A phenylalanine on one of the target's strands offered a binder both a backbone to hydrogen-bond with and an aromatic ring to lean against. The target was a DUF4279 domain-containing protein from Xanthomonadaceae, and its partner was a 64-residue minibinder. Every structure and binding outcome here was computed, not measured.

Target sequence: MSSSVCYASLAIYAKHDREAEIVDLLGSAPSLAGERRGTFSCIYSTRDVLEHASVEEHVQYLQEKFSDSTQALTRLSDEGCEIRVWIYFGVAQVNRAFVLQDGFIKWLSLFNADVCVDAWVELES

Starting binder: EVEAEESDDPDRLIVRIRINDYDRGASESSSTTFRRRNGSETQTILVERRSDGTITVTVTVERN

This is the structural model for those sequences.
């Protein structure tokens, strides 16, 4: 287990089960889909896709994977879906940092996405 | 806009960055800091918007 775990996901939240429509629009199946407390989600995770990669590489992977899907993501946002990029970020040292590039930020703005950083302190291993 | 969210796990800190609300209408850099004390450790997340349009996120752990 690496002492510097990181990965990212693209999450699409909807008010009801839209999994089949989302798969058709985006052209791929989610890593995880399901419903909790009236909110349905489709999650596209990089966790098992990239090894020993930086946050920047995980984020770039997501942007490249969905680069042809910008109009679909915009449509989902316009129809009331909430779209979020999660960044999972373990810190084993005194500090750790990453940079989100302007091009990625501008891309997310097209479909009103936000970014959530889920950070934790890793124990010695 | 940058917001801290509470987590059930005391070792986790969740920060939400609202992309569309982050623009301050200026070319100057800006920053926001969140701190959480967990026993003898202080956990800090610094979110910086730079004038070149990038966002830097730094997580720091300090032992007291």
């Amino acid at each position: 287990m690496s002492s510097s775990v990181c990965y990212a996901s693209l999450a699409i939240y909807a008010k009801h089960d839209r999994e089949a429509e989302i798969v058709d629009l985006l052209g791929s199946a989610p890593s995880l889909a399901g419903e909790r407390r009236g909110t349905f989600s489709c999650i596209y995770s990089t966790r098992d896709v990239l090894e020993h990669a930086s946050v920047e590489e995980h984020v770039q992977y997501l942007q490249e994977k969905f680069s042809d899907s910008t109009q679909a993501l915009t449509r989902l946002s316009d129809e009331g879906c909430e779209i979020r990029v999660w960044i999972y970020f373990g810190v084993a040292q005194v500090n750790r940092a990453f940079v989100l590039q302007d091009g990625f930020i501008k891309w997310l703005s097209l479909f009103n996405a936000d970014v959530c950083v889920d950070a934790w302190v890793e124990l010695e291993s | 806009e940058v917001e801290a969210e509470e987590s059930d796990d005391p070792d986790r800190l969740i920060v939400r960055i609202r992309i569309n609300d982050y623009d301050r209408g200026a070319s100057e850099s800006s920053s926001t800091t969140f701190r959480r004390r967990n026993g003898s450790e202080t956990q800090t997340i610094l979110v910086e918007r730079r004038s070149d349009g990038t966002i830097t996120v730094t997580v720091t752990v300090e032992r007291n």

The binder's second strand paired with the target's Val115 to Ala119, and its fifth with Val94 to Leu100, including that phenylalanine, Phe98. Throughout, residues numbered up to 64 are the binder's and higher ones the target's. Each design was built on and compared with the baseline, the best design so far, and only improvements were carried forward.

Changing arginine 12 to alanine, isoleucine 14 to glutamine and valine 59 to alanine brought no predicted gain or loss. Position 12 gave up its salt bridge to Asp118, and Ala59 no longer reached Val91 or Ala119. A new hydrogen bond from Gln14 to Asp118 may have helped compensate.

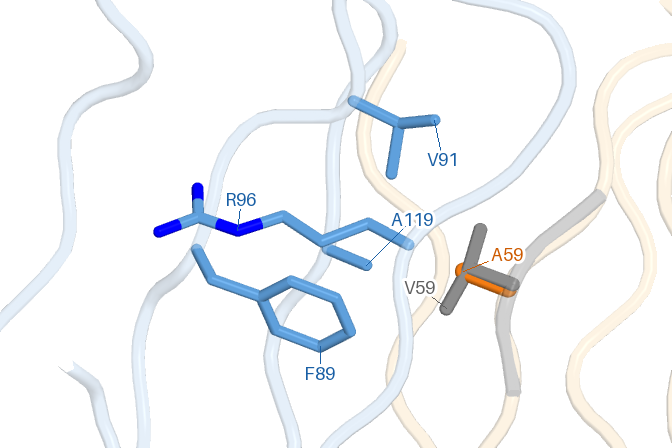
Valine 59 (gray) to alanine (orange), with the target's Phe89, Val91 and Ala119 in blue. In every panel, a dashed line is a polar contact in that particular model; only those that persist from model to model count as bonds in the text.

Glutamate 41 to tyrosine, arginine 49 to glutamine and isoleucine 55 to leucine produced equivalent predicted binding. Tyr41 settled against Val121 and Leu123, and Leu55 now leaned on Leu100 as well as Ile105, but the extra packing brought no clear benefit.

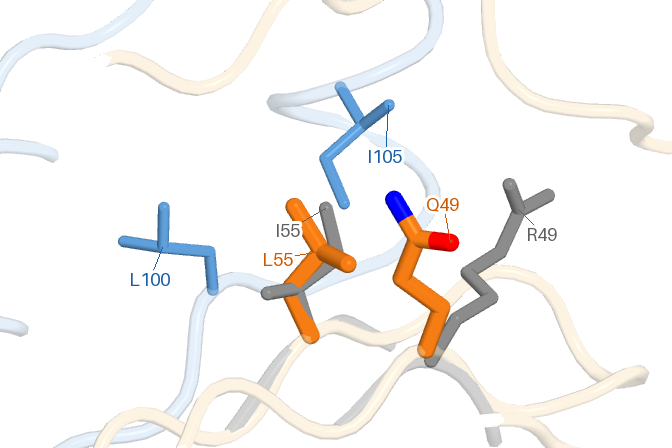
Isoleucine 55 to leucine and arginine 49 to glutamine, with Leu100 and Ile105.

With arginine 16 to glutamine, isoleucine 17 to alanine and isoleucine 19 to glutamine, predicted affinity came out far behind. Arg16 had formed a salt bridge with Asp114, and Ile19 had rested on the helix at Ile105 and Leu108. Removing both charge and hydrophobic bulk probably hurt, though the variant could not be placed reliably.

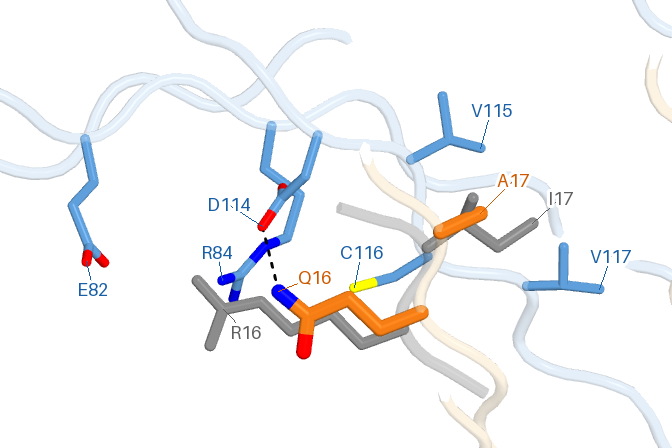
Arginine 16 to glutamine and isoleucine 17 to alanine, with Arg84, Asp114 and Val115.

The variant with leucine 13 to valine, valine 57 to tryptophan and threonine 60 to tryptophan was dropped, predicted to bind far worse. Trp57 reached beyond Phe98 to Phe89, Val117 and Ala119, while Val59 lost Phe89. The large ring may have crowded its neighbors.

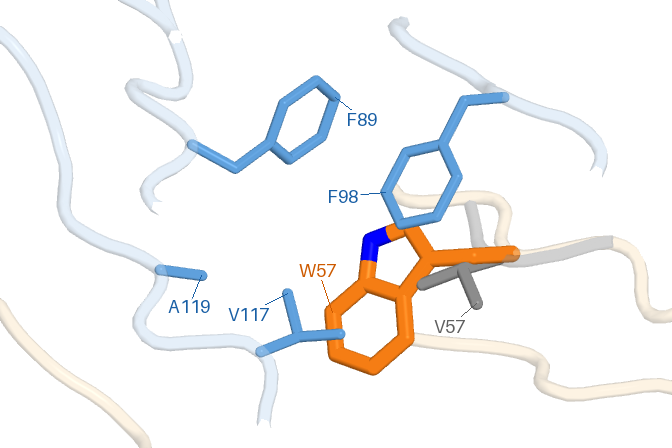
Valine 57 to tryptophan, among Phe89, Phe98, Val117 and Ala119.

Isoleucine 17 to methionine, arginine 18 to lysine and glycine 53 to valine gave much looser modelled binding. Ile17 had paired with Val115's backbone, and Gly53 had grazed Asp102 and Ile105. No dependable arrangement emerged, leaving the cause unclear.

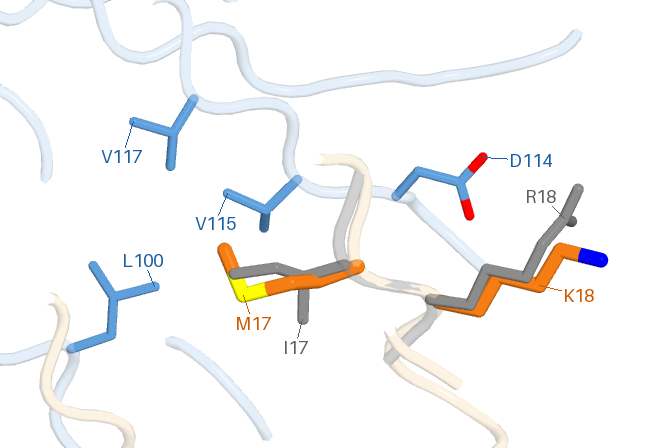
Isoleucine 17 to methionine and arginine 18 to lysine, with Asp114 and Val115.

After arginine 12 to asparagine, glycine 53 to proline and valine 61 to tryptophan, computed affinity fell far behind. The model of the complex was uncertain. Losing the charge facing Asp118, restricting the backbone with proline or adding bulk near Val121 could each have contributed.

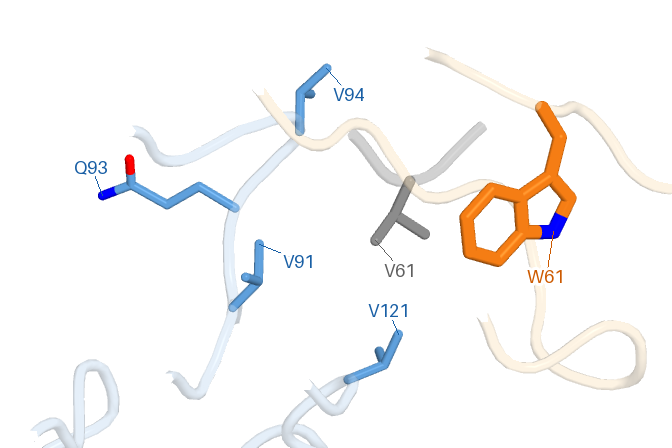
Valine 61 to tryptophan, overlaid on the baseline's pose, with Val91, Val94 and Val121.

The design with tyrosine 22 to methionine, glutamate 41 to tyrosine and threonine 54 to serine was a keeper, predicted to bind far better, and became the baseline. Ser54 retained Gln101 but lost Val99, and neither Met22 nor Tyr41 touched the target steadily, so their contacts did not explain the gain. It may have been indirect: Val15 now packed against Val117, and Asn20 hydrogen-bonded to Ser109.

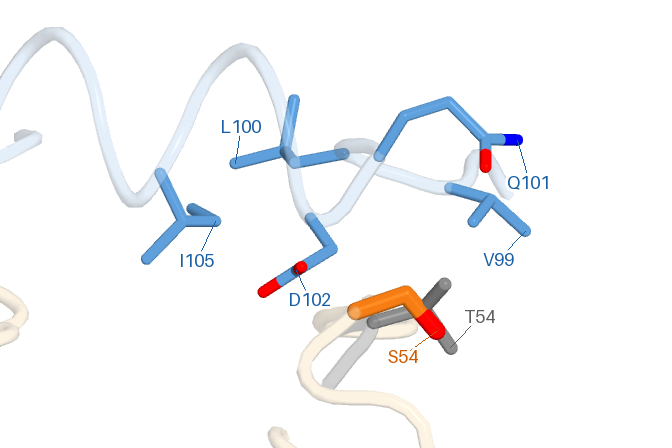
Threonine 54 to serine, with Val99 and Gln101.

Leucine 13 to asparagine, serine 29 to glutamate and serine 40 to threonine left predicted binding about the same. Position 13 held Ala119 through its backbone, which asparagine could also do, and the other two stayed clear of the interface.

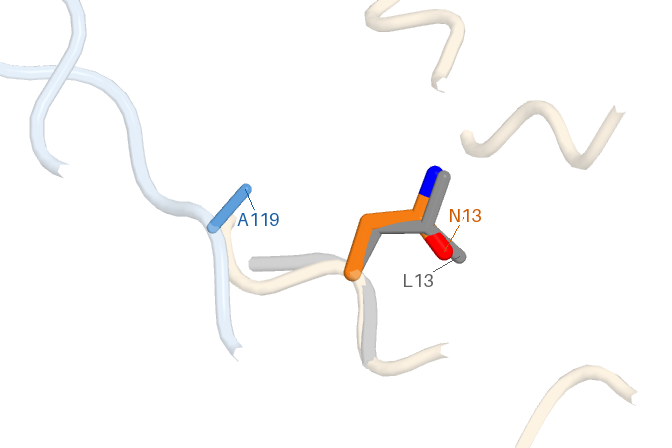
Leucine 13 to asparagine, opposite Ala119.

With glutamate 48 to glutamine, arginine 49 to glutamine and isoleucine 55 to leucine, expected affinity came out behind. Leu55 preserved the contacts with Leu100 and Ile105. Position 49 stopped brushing the helix, however, and Asn20 lost its hydrogen bond to Ser109, a possible cause.

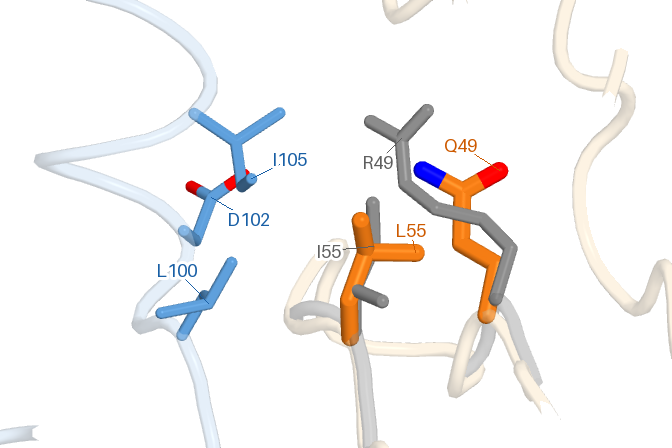
Isoleucine 55 to leucine and arginine 49 to glutamine, with Leu100, Asp102 and Ile105.

The variant with glutamine 43 to isoleucine, isoleucine 55 to leucine and threonine 56 to valine was a predicted draw. Ile43 traded Val121 for Ala119 and Trp120, Leu55 leaned on Leu100, and Val56 on Val99. The loss of Asp11's backbone hydrogen bond to Val121 may have offset that packing.

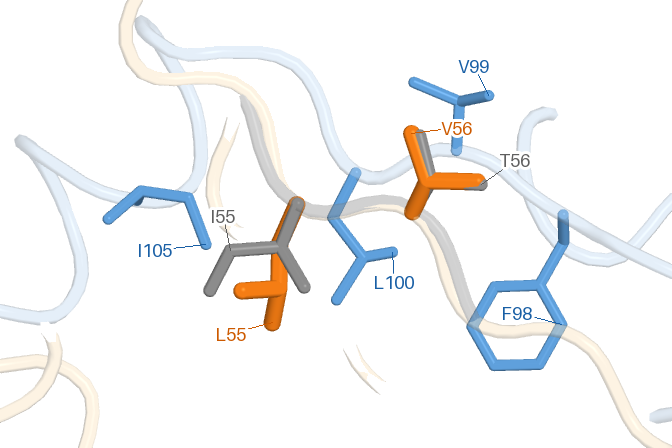
Isoleucine 55 to leucine and threonine 56 to valine, with Val99, Leu100 and Ile105.

Arginine 12 to methionine, isoleucine 55 to methionine and valine 57 to isoleucine produced much looser predicted binding. Uncharged Met12 could form no salt bridge with Asp118 and hardly reached Trp120, while Met55 kept the old contacts. Ile57 shifted from Val117 to Leu100, and Val15's side chain also left Val117, suggesting a disturbed hydrophobic center.

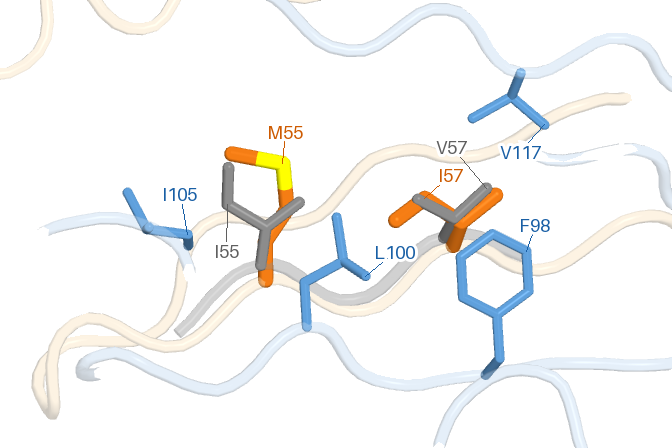
Valine 57 to isoleucine and isoleucine 55 to methionine, with Phe98, Leu100, Ile105 and Val117.

With valine 15 to isoleucine, valine 57 to tryptophan and threonine 58 to tryptophan, modelled affinity trailed badly. Trp57 added Leu100 and Trp58 stayed on Ala97, but position 15 stopped packing against Val117 and Asn20 lost its bond to Ser109. As before, position 57 seemed short of room for anything larger than valine.

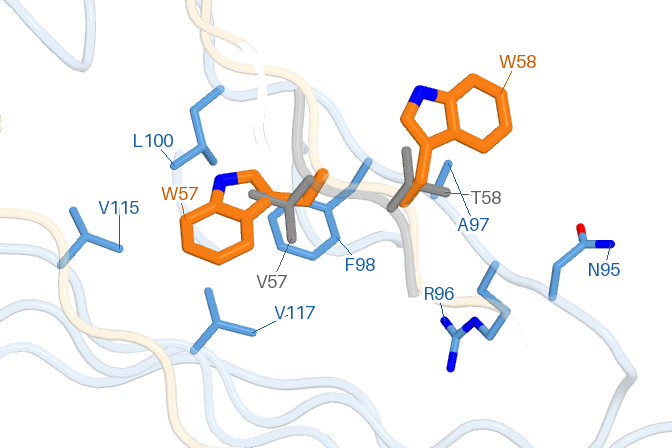
Valine 57 and threonine 58 to tryptophan, with Ala97, Phe98, Leu100 and Val117.

The variant with isoleucine 17 to leucine, asparagine 20 to glutamate and arginine 24 to isoleucine was dropped, predicted to bind worse. Leu17 held Val115 as before, but Glu20 made neither of asparagine's hydrogen bonds to Ser109 and Asn112. That loss may have outweighed removing a positive charge near Lys106 and gaining a salt bridge from Arg49 to Asp102.

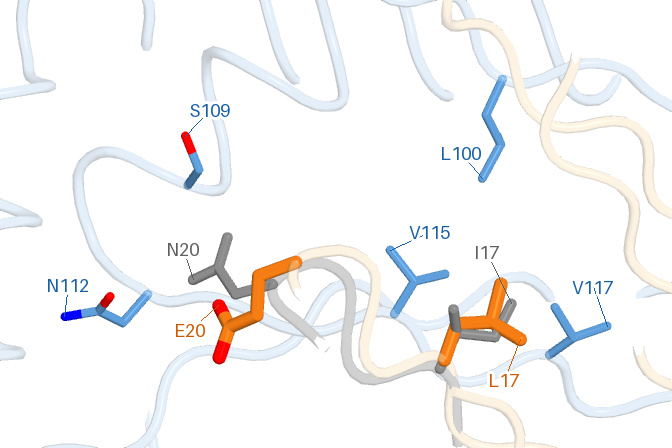
Isoleucine 17 to leucine and asparagine 20 to glutamate, with Ser109, Asn112 and Val115.

Glutamate 1 to serine, aspartate 11 to leucine and threonine 32 to arginine produced tighter predicted binding, and this design became the baseline. Leu11 kept the backbone bond to Val121 and added nonpolar packing against Val121 and Leu123, while Arg36 also reached Leu123. Ser1 and Arg32 made no lasting contact, though the change in charge could have mattered, so no one substitution could take the credit.

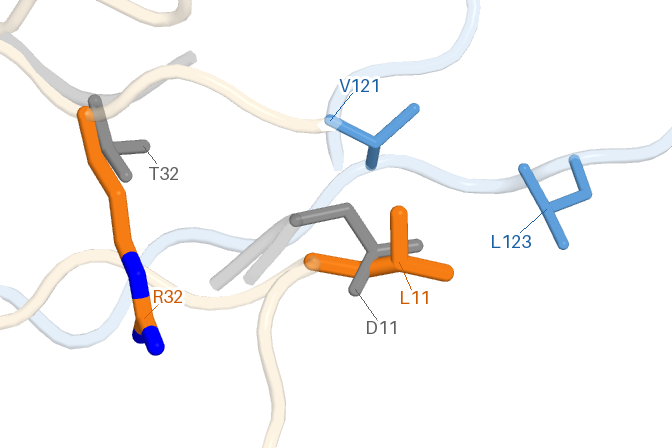
Aspartate 11 to leucine and threonine 32 to arginine, with Val121 and Leu123.

With phenylalanine 34 to tyrosine, threonine 56 to tryptophan and threonine 60 to glutamine, computed affinity came out behind. Tyr34 and Gln60 kept their partners, Val121 and Asn95, and Trp56 settled on Val99. But Leu11's side chain left Val121 and Thr58 left Ala97, suggesting that the added bulk had displaced existing contacts.

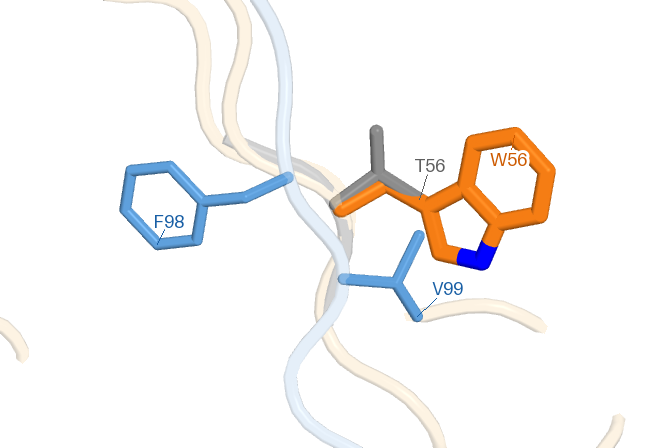
Threonine 56 to tryptophan, with Phe98 and Val99.

The design with leucine 13 to aspartate, isoleucine 19 to leucine and glycine 53 to alanine was set aside, predicted to bind worse. Asp13 and Leu19 preserved the old contacts and Ala53 met Asp102, yet Leu11 and Ile17 lost their side-chain packing. Aspartate, a poor strand former, may have loosened the second strand.

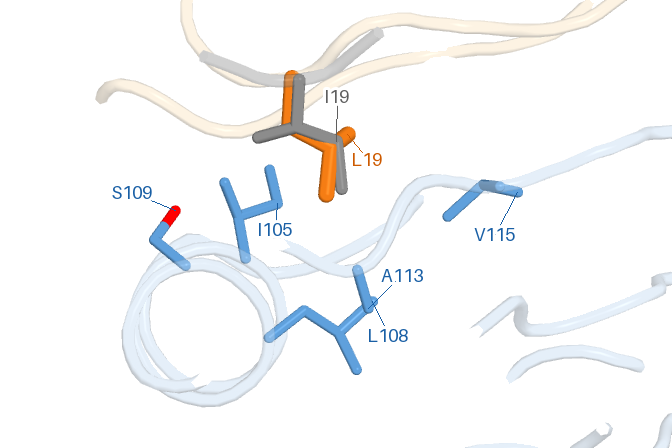
Isoleucine 19 to leucine, with Ile105, Leu108 and Val115.

Arginine 12 to asparagine, glutamine 43 to lysine and valine 59 to isoleucine gave looser modelled binding. Lys43 stayed on Val121 and Ile59 added Phe98, while Asn12 lost Trp120 and traded the Asp118 salt bridge for a hydrogen bond. That trade may have hurt, though alanine had been tolerated there in another combination, so crowding at position 59 was also plausible.

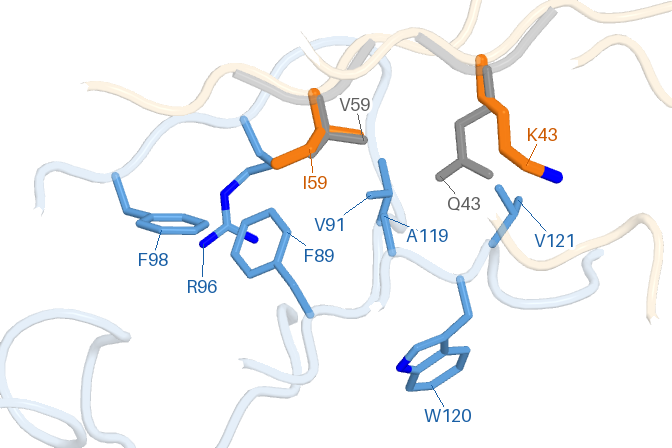
Valine 59 to isoleucine and glutamine 43 to lysine, with Phe89, Val91, Phe98 and Val121.

With glutamate 6 to proline, leucine 11 to aspartate and leucine 13 to glutamine, expected affinity came out even. Asp11 let go of Val121 and Leu123, while Gln13 kept the backbone bond to Ala119. Tyr41 moved onto Leu123 and may have compensated, suggesting that Leu11 was dispensable.

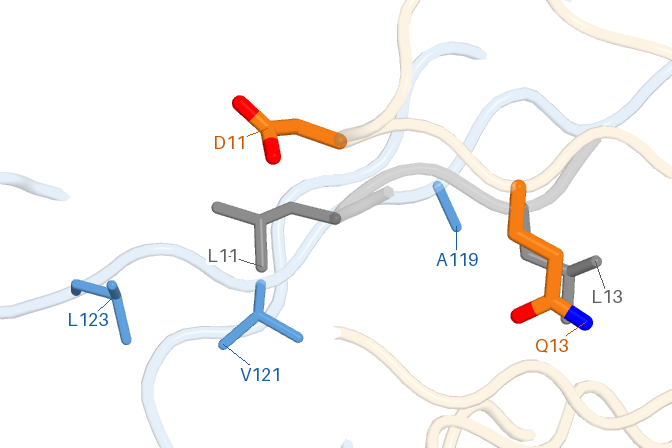
Leucine 11 to aspartate and leucine 13 to glutamine, with Ala119, Val121 and Leu123.

The variant with leucine 11 to asparagine, valine 15 to threonine and arginine 36 to valine was dropped, predicted to bind worse. Asn11 exchanged its packing for another hydrogen bond to Val121's backbone, and Val36 stayed on Leu123. Thr15 no longer packed against Val117, and its hydroxyl was probably a poor match for that nonpolar spot.

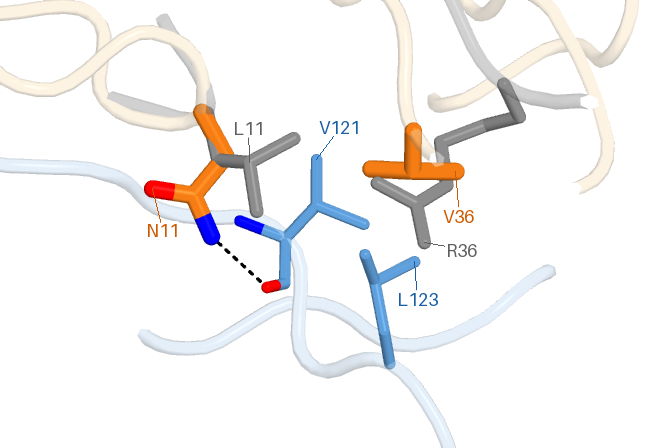
Leucine 11 to asparagine and arginine 36 to valine, with Val121 and Leu123.

The best design overall combined glutamate 1 to serine, aspartate 11 to leucine, tyrosine 22 to methionine, threonine 32 to arginine, glutamate 41 to tyrosine and threonine 54 to serine. It was predicted to bind far better than the starting binder, with a confidently modelled interface.

Final binder: SVEAEESDDPLRLIVRIRINDMDRGASESSSRTFRRRNGSYTQTILVERRSDGSITVTVTVERN

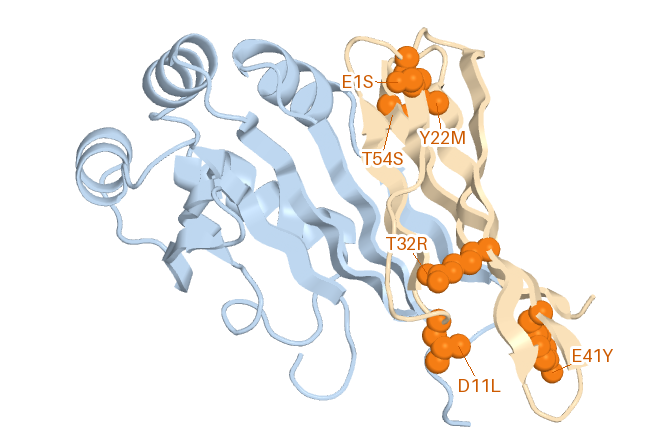
The final complex, with the target in pale blue, the binder in pale orange and the substituted side chains as orange spheres.

The predictions favored a binder that paired backbones along both target strands, through positions 11, 13, 15 and 17 on one side and 55, 57, 59 and 61 on the other. Between them they favored compact hydrophobic side chains: Val15 and Val57 around Val117 and Phe98, Val59 near Phe89, Ile17 on Val115, and Ile19 and Ile55 against the helix at Ile105. At the rim, the preferred designs kept arginines at 12 and 16 facing Asp118 and Asp114, and Asn20 bonded to Ser109 and Asn112.

Because substitutions came in threes, the cautions were inferences. The predictions went against designs that enlarged Val57, replaced Val15, Ile17, Asn20 or Gly53, or put tryptophan along the fifth strand. They favored a snug, undisturbed center over extra bulk.